# Design review: a minibinder against an Mss4-like protein

The binder covered a patch of the Mss4-like protein from Rhabditida where a short helix, loops and strands meet. This surface combines acidic side chains and accessible backbone with an exposed leucine and tryptophan, and has basic residues at one edge.

Target sequence: MFFSIAGKTINDACSNGCEKTPKEGLLNSNRKNQKQIVCKRCRSLIFPNNVVGYIENVPFDLKKMSVGGAEKLPTEKVTWWWHTESDLDFDTVGWQTVDAKKVLMCGDCEFGPFGWRTADCKKFYVAVERVEHI

Starting binder, 80 residues: NSEAERLLIIERLFKKAAHRLAWYVKHNDEEALEAAKRIFRLAVKYVKSPEELEKLKERLKEVRGIPKSVAENFLKEFSQ

Predicted starting complex, target first:
């Protein structure tokens, strides 16, 4: 049953330190974002409510956030994401190419990276902790 | 669907296309240009009159971050 995997299983038995998923209160009954998702810097809308799903256990290294994607910032591993298969789901978005993958940033103020996409434009991932939910 | 829903769809598609085109202007990113074209073409499918289309075109020419000449060149493929 997929129910035990989605957003709930990671934090269930684990107390401190092994669970830090932010999904409580973030998903609606359709397993989509309950709240609007906006840029942390300029508050431009990235996704309206009820648009994107949630996925875990997909590791990807993203540079720490800055304006314009500074090349020299250290990376950190992110493993849980808002996920969609359509670029049409984004209101604001921009990207830069990194080694056949593209990192995502705010299309209005260029604050990011807040996510990544596959080179074929079929899968898009937005880090839950790099955006704001309102 | 209702007229209000149609207008909302056009508005959201227009804003997305404008964002992609502005990104192309700033970064010379050809993928963003092609996304803008695809999205604007989709918005045009919801337009119901030549007058409505012309208003949308004029609006694109006024978007901050998109030079008028770039918008005019972009709009050439969307002739009535």
């Amino acid at each position: 049953m997929f129910f035990s995997i989605a957003g709930k299983t990671i934090n269930d038995a684990c107390s401190n330190g092994c669970e830090k998923t932010p999904k409580e209160g973030l998903l609606n009954s359709n397993r989509k974002n309950q709240k609007q998702i906006v840029c942390k810097r300029c508050r431009s809308l990235i996704f309206p409510n009820n648009v994107v799903g949630y996925i875990e256990n997909v590791p990807f290294d993203l540079k720490k956030m800055s304006v314009g994607g500074a090349e020299k910032l250290p990376t950190e591993k992110v493993t849980w994401w808002w996920h969609t298969e359509s670029d049409l789901d984004f209101d604001t978005v921009g990207w830069q190419t990194v080694d056949a993958k593209k990192v995502l940033m705010c299309g209005d103020c260029e604050f990011g990276p807040f996510g990544w996409r596959t080179a074929d434009c079929k899968k898009f991932y937005v880090a839950v902790e790099r955006v704001e939910h309102i | 669907n209702s007229e209000a829903e149609r207008l909302l769809i056009i508005e959201r598609l227009f804003k997305k296309a404008a964002h992609r085109l502005a990104w192309y202007v700033k970064h010379n990113d050809e993928e963003a240009l092609e996304a803008a074209k695809r999205i604007f073409r989709l918005a045009v499918k919801y337009v119901k009159s030549p007058e409505e289309l012309e208003k949308l075109k004029e609006r694109l020419k006024e978007v901050r971050g998109i030079p008028k000449s770039v918008a005019e060149n972009f709009l050439k493929e969307f002739s009535q």

All structures and binding changes described here were predicted by computation, and none was checked experimentally.

In the starting model, the binder's first helix lay along the target's stretch from Asp87 to Trp95 and also reached Asp108 and Glu110. Binder Trp23 rested against target Gly94, Trp95, Met105, Gly107 and Glu110. The second helix met target Lys102 and Arg117 near its beginning, and Asp87 and Leu88 further along. Each round made one mutation in the best design so far.

## The second helix and positions outside the interface

Round 1, Pro50Lys, left predicted binding about the same. The position lay in the binder's third helix, where neither proline nor lysine kept up any contact with the target. The starting sequence remained the best design so far.

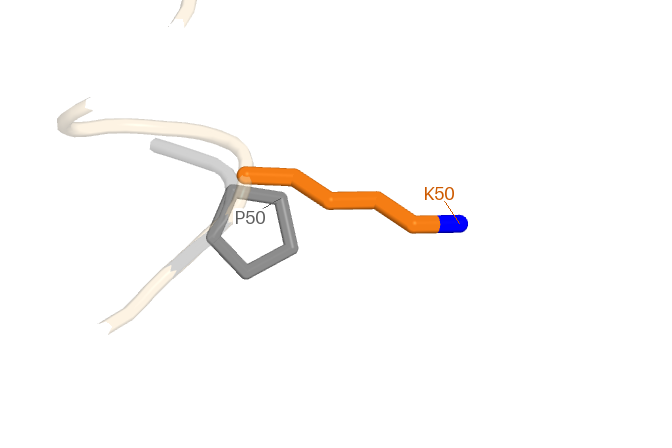
Pro50Lys is shown with no target residue near enough to draw; in the close-ups, old side chains are gray, new ones orange and target residues blue. These views use one predicted model apiece and draw its polar contacts as dashes; only those that persist from model to model count as bonds in the text.

Arg38Asn, in round 2, also made no appreciable difference to the prediction and was not kept. The second helix gave up its salt bridge to target Asp87, while binder Glu31 and Ala32 settled against target Trp95. Either the bridge contributed little, as is common for charge pairs exposed to water, or the new packing made up for it.

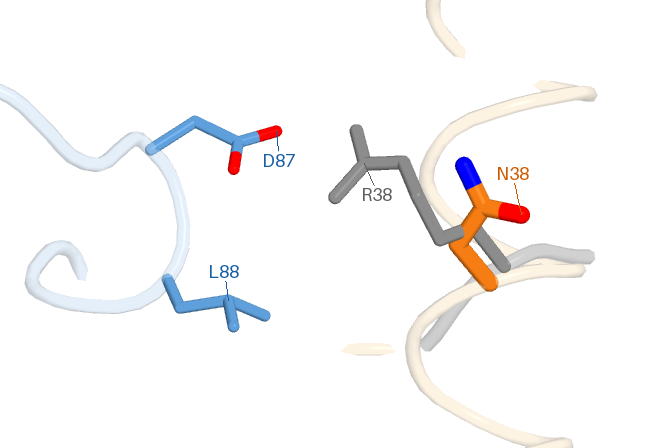
Arg38Asn is shown with target Asp87 and Leu88.

In round 3, Glu31Ile gave a predicted loss. The glutamate, early in the second helix, had formed salt bridges with target Lys102 and Arg117. Isoleucine leaned on target Trp95 instead, as did binder Ala32. The added nonpolar contact apparently did not repay the removal of a charged side chain from this polar edge.

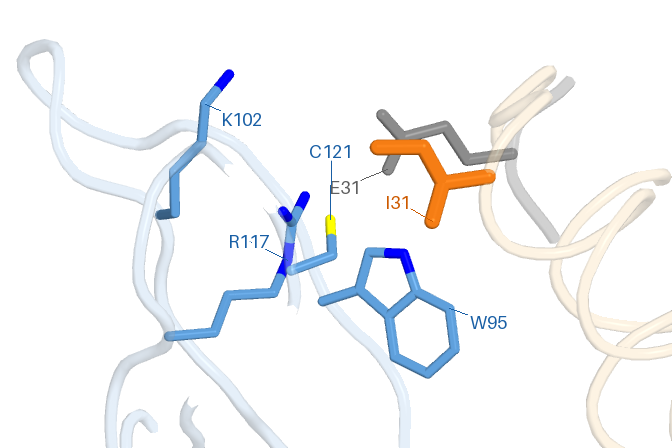
Glu31Ile is shown with target Trp95, Lys102, Arg117 and Cys121.

Leu8Ile, the mutation of round 4, was predicted to be neutral and was set aside. Although it belonged to the first helix, this position had no lasting contact with the target before or after the exchange of similar side chains.

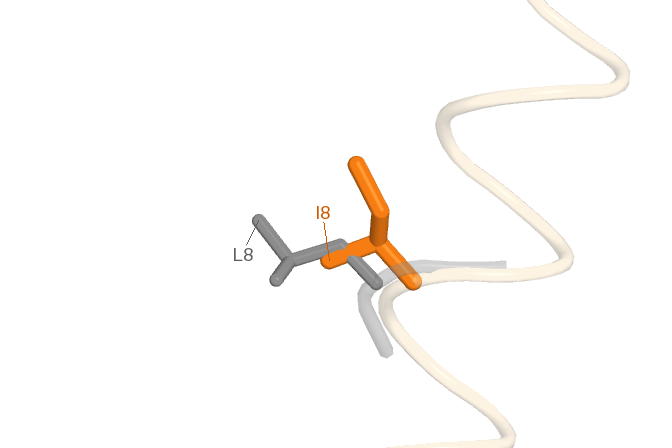
Leu8Ile is shown with no target residue close enough to appear.

## Around target Asp87, Leu88 and the following loop

Round 5 introduced Ala35Gly, which was expected to make a weaker binder. The alanine, in the second helix, had only grazed target Asp87, and glycine lost even that. Nearby, binder Arg20 lost its hydrogen bonds to the backbone of target Phe90 and Asp91, and binder Lys16 shifted its contacts. Glycine tends to destabilize helices, so the cost may have come from a looser second helix as much as from the missing methyl contact.

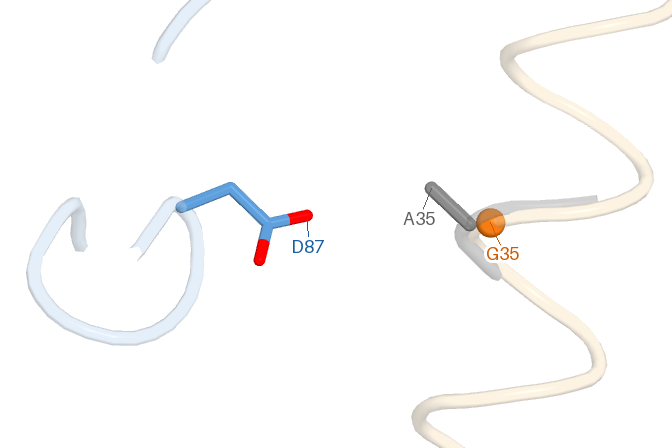
Ala35Gly is shown beside target Asp87.

A predicted loss also followed Arg20Ser in round 6. From the first helix, arginine had hydrogen-bonded to the backbone of target Asp87, Phe90 and Asp91 while lying against Val93. Serine held no stable contact, and binder Lys16 and His19 rearranged their hydrogen bonds. Arginine's broad guanidinium group can donate to several backbone carbonyls at once, and serine was probably too short to reach them.

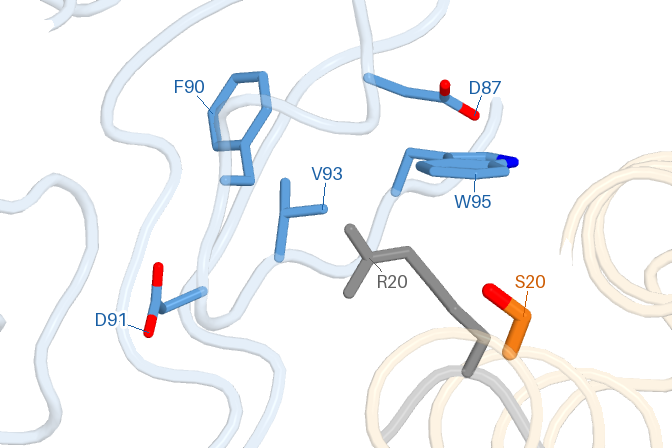
Arg20Ser is shown with target Asp87, Phe90, Asp91, Val93 and Trp95.

Ile39Asp, in round 7, produced a large predicted loss. The isoleucine, in the second helix, had packed against target Leu88. The mutant could not be placed reliably on the target, so its contacts were unknown. Plausibly, aspartate both removed a hydrophobic contact and brought a negative charge close to target Asp87.

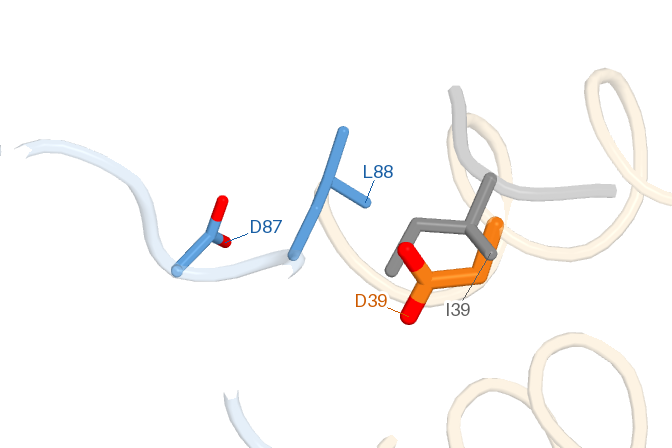
Ile39Asp is shown with target Asp87 and Leu88.

Round 8 tried Ile39Tyr, and this too was expected to be a weaker binder, though by a smaller margin. Tyrosine kept the contact with target Leu88 and added hydrogen bonds to the side chain and backbone of Asp87. Binder Arg20, however, let go of the backbone of target Asp87, Phe90 and Asp91 and bonded to that of Val93. The larger ring seemed to gain its contacts at a neighbor's expense, suggesting that a compact nonpolar side chain suited position 39.

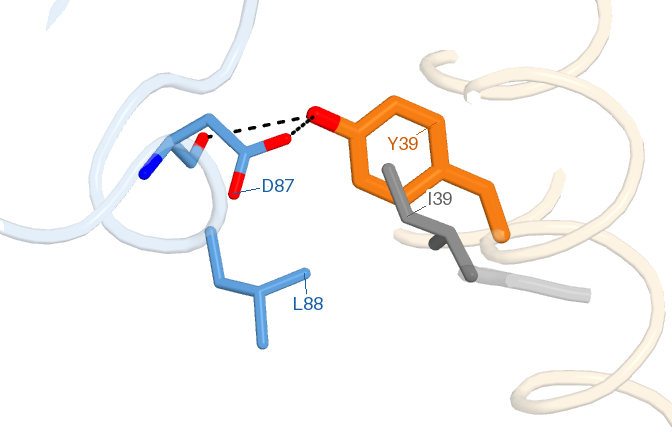
Ile39Tyr is shown beside target Asp87 and Leu88.

## The charged edges

Glu31Leu brought a predicted loss in round 9. Like isoleucine before it, leucine exchanged the salt bridges with target Lys102 and Arg117 for contact with Trp95. The similar result from differently branched side chains pointed to their nonpolar character, more than their shape, as the likely problem.

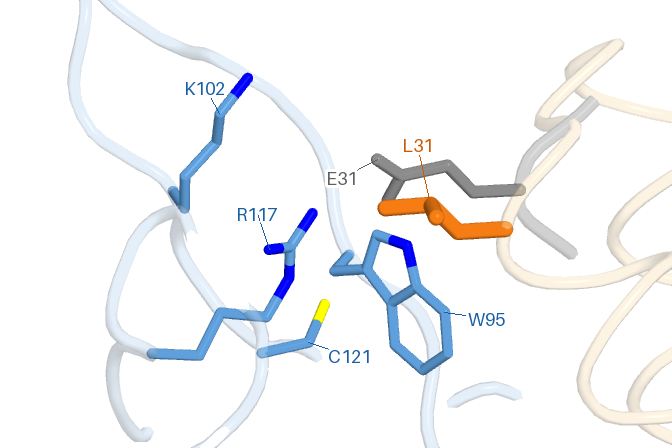
Glu31Leu is shown with target Trp95, Lys102, Arg117 and Cys121.

With Arg12Tyr, round 10 yielded a design expected to bind more weakly. The arginine, in the first helix, had formed a salt bridge with target Asp91, whereas tyrosine hydrogen-bonded to the backbone of target Leu88. Among other shifts, binder Lys16 stopped packing against Asp91, and binder Arg20 lost its bonds to the Phe90 and Asp91 backbone. A neutral ring was probably a poor substitute for a positive charge beside this acidic loop.

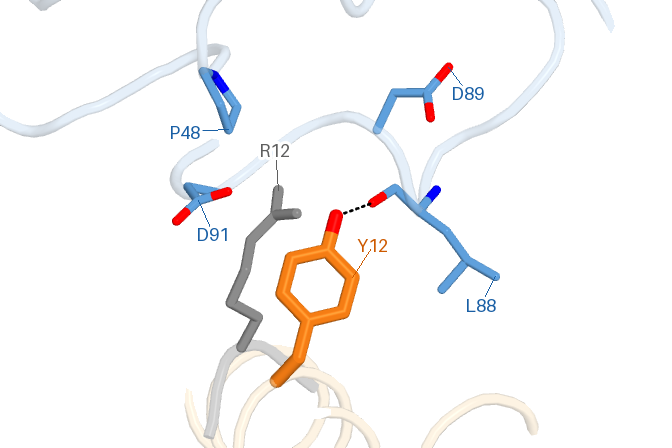
Arg12Tyr is shown with target Pro48, Leu88, Asp89 and Asp91.

## Between target Asp87 and Trp95

Round 11, Ala35Tyr, resulted in a large predicted loss. Tyrosine packed against target Asp87 and Trp95, and binder Glu31 gained contacts with Trp95, but binder Arg20 again lost its bonds to the backbone of target Phe90 and Asp91. These contacts alone did not explain the size of the loss. Since glycine had also fared poorly, position 35 appeared to need a residue small enough to avoid crowding yet able to support the helix.

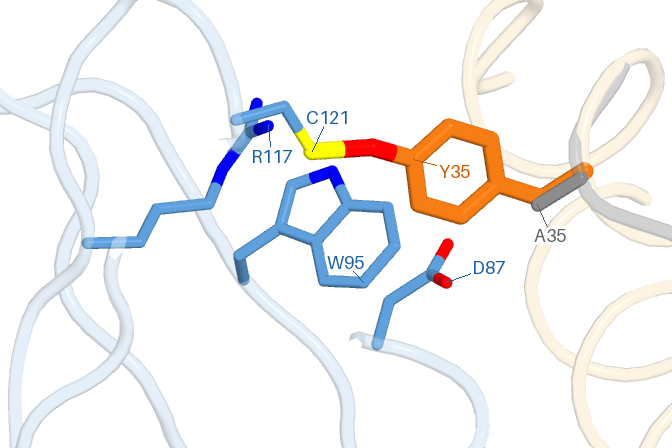
Ala35Tyr is shown with target Asp87, Trp95, Arg117 and Cys121.

Arg20Lys, in round 12, was expected to weaken binding. Lysine hydrogen-bonded to the backbone of target Val93 and lay against Trp95, abandoning arginine's bonds to the Asp87, Phe90 and Asp91 backbone. Together with the serine result, this suggested that the site called for the reach and geometry of arginine, and that positive charge alone was insufficient.

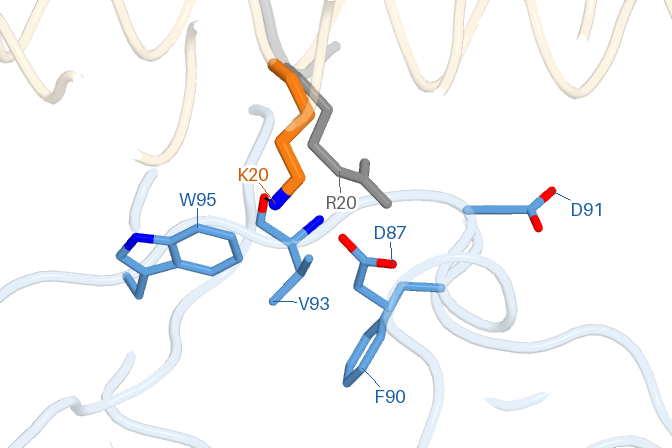
Arg20Lys is shown with target Asp87, Phe90, Asp91, Val93 and Trp95.

In round 13, Lys16Leu had essentially no predicted effect, so the starting sequence was still the best design so far. The lysine, in the first helix, had formed a salt bridge with target Asp91, hydrogen-bonded to the Leu88 backbone and packed against Phe90 and Asp91. Leucine packed against Leu88 and Asp91, while binder Arg12 took over the backbone bond, which may have compensated. Binder Arg20 lost its bonds to Phe90 and Asp91 here as well, so their disappearance could not by itself account for the earlier losses.

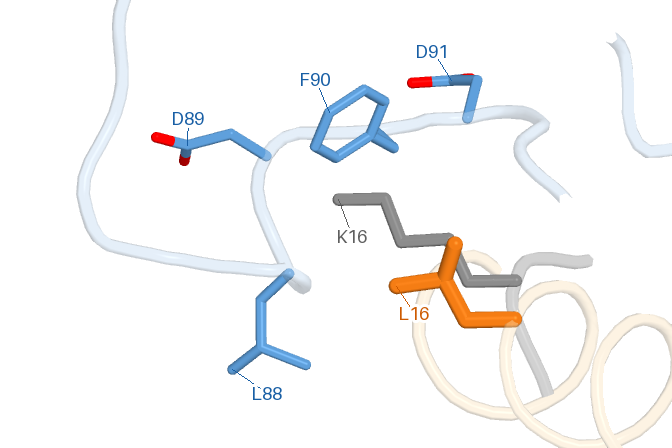
Lys16Leu is shown with target Leu88, Asp89, Phe90 and Asp91.

## The loop carrying target Asp108

His19Arg, in round 14, gave a large predicted gain and became the best design so far. The histidine, in the first helix, had made a hydrogen bond to target Asp108. Arginine formed a salt bridge with that residue and packed against both it and target Thr92, while binder Glu31 gained a hydrogen bond and packing with target Trp95. Histidine is mostly uncharged at neutral pH, so the gain probably came from giving the aspartate a fully charged partner long enough to lie along the neighboring surface.

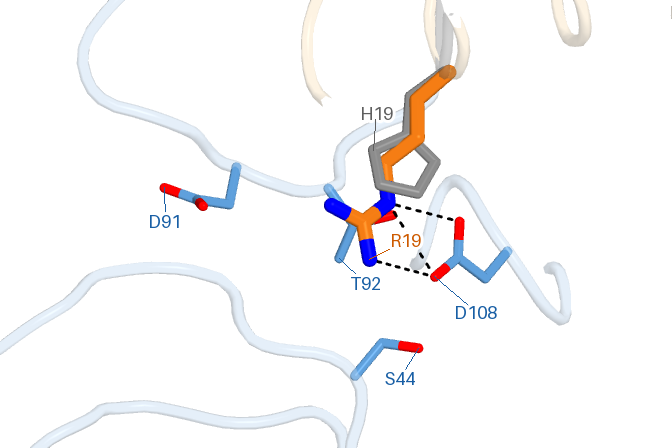
His19Arg is shown with target Ser44, Asp91, Thr92 and Asp108.

## Target Trp95 and the basic edge

Round 15 added Ala32Ile to the His19Arg design, for a further predicted gain, and both mutations were carried forward. Alanine, in the second helix, had only brushed target Trp95, whereas isoleucine packed against it. Elsewhere, binder Arg20 gained packing with target Phe90, binder Lys26 lost its packing with target Glu110, and binder Glu31 lost its hydrogen bond to Trp95. The larger nonpolar side chain likely covered more of the indole ring, and unlike the nonpolar mutations at position 31, it cost no salt bridge.

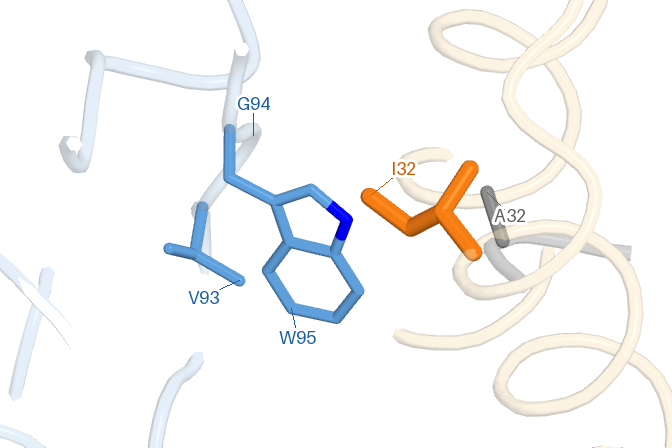
Ala32Ile is shown with target Val93, Gly94 and Trp95.

Glu31Lys, made on His19Arg/Ala32Ile in round 16, left predicted binding about level and was not retained. Lysine gave up the salt bridges with target Lys102 and Arg117 and rested against target Cys121. Binder Ile32 gained contact with target Gly94, and binder Arg20 lost its packing with target Val93. The contacts did not readily explain why a charge reversal was tolerated when isoleucine and leucine were not. A long, flexible, polar side chain may have mattered more than the sign of its charge, or the adopted mutations may have made the bridges dispensable.

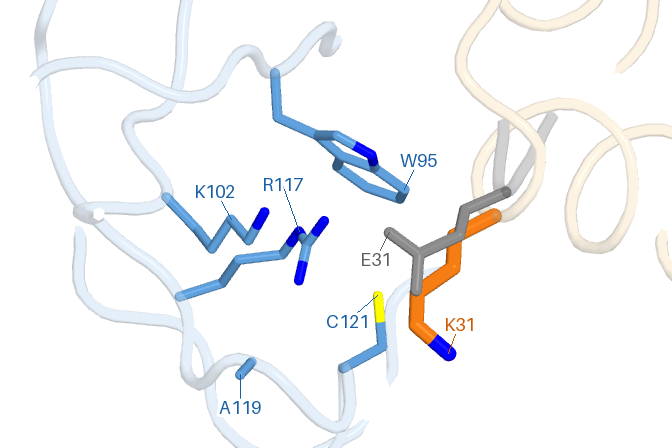
Glu31Lys is shown with target Trp95, Lys102, Arg117, Ala119 and Cys121.

## The whole interface

The best design overall was His19Arg/Ala32Ile. It was expected to be a much stronger binder than the starting design, and its interface was modelled with confidence.

Final sequence: NSEAERLLIIERLFKKAARRLAWYVKHNDEEILEAAKRIFRLAVKYVKSPEELEKLKERLKEVRGIPKSVAENFLKEFSQ

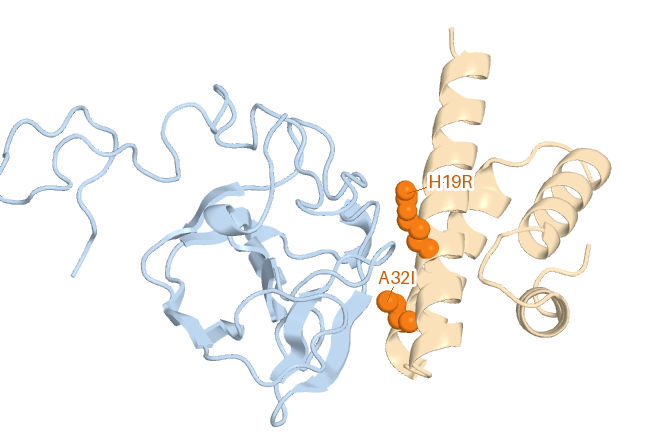
The whole final complex is shown with the target in pale blue, the binder in pale orange and the His19Arg/Ala32Ile side chains as orange spheres.

On the binder's first helix, the predictions favored arginines facing the target's acidic loops: Arg19 for target Asp108, Arg12 for Asp91, and Arg20 for the backbone of Asp87, Phe90 and Asp91. Binder Trp23 packed broadly around target Trp95 and Met105, binder Lys26 and His27 engaged target Glu110, and binder Asp29 hydrogen-bonded to Trp95. Those positions were never mutated, so their importance was inferred from contacts alone.

On the second helix, the predictions favored medium-sized nonpolar side chains, Ile32 against target Trp95 and Ile39 against target Leu88, with a small alanine between them at position 35. Binder position 31 did best with a long, charged residue, while leucine at 16 and asparagine at 38 were tolerated. The changes to avoid, by these predictions, were serine or even lysine at 20, tyrosine at 12, aliphatic residues at 31, glycine or a bulky ring at 35, and a bulky ring or especially an acid at 39.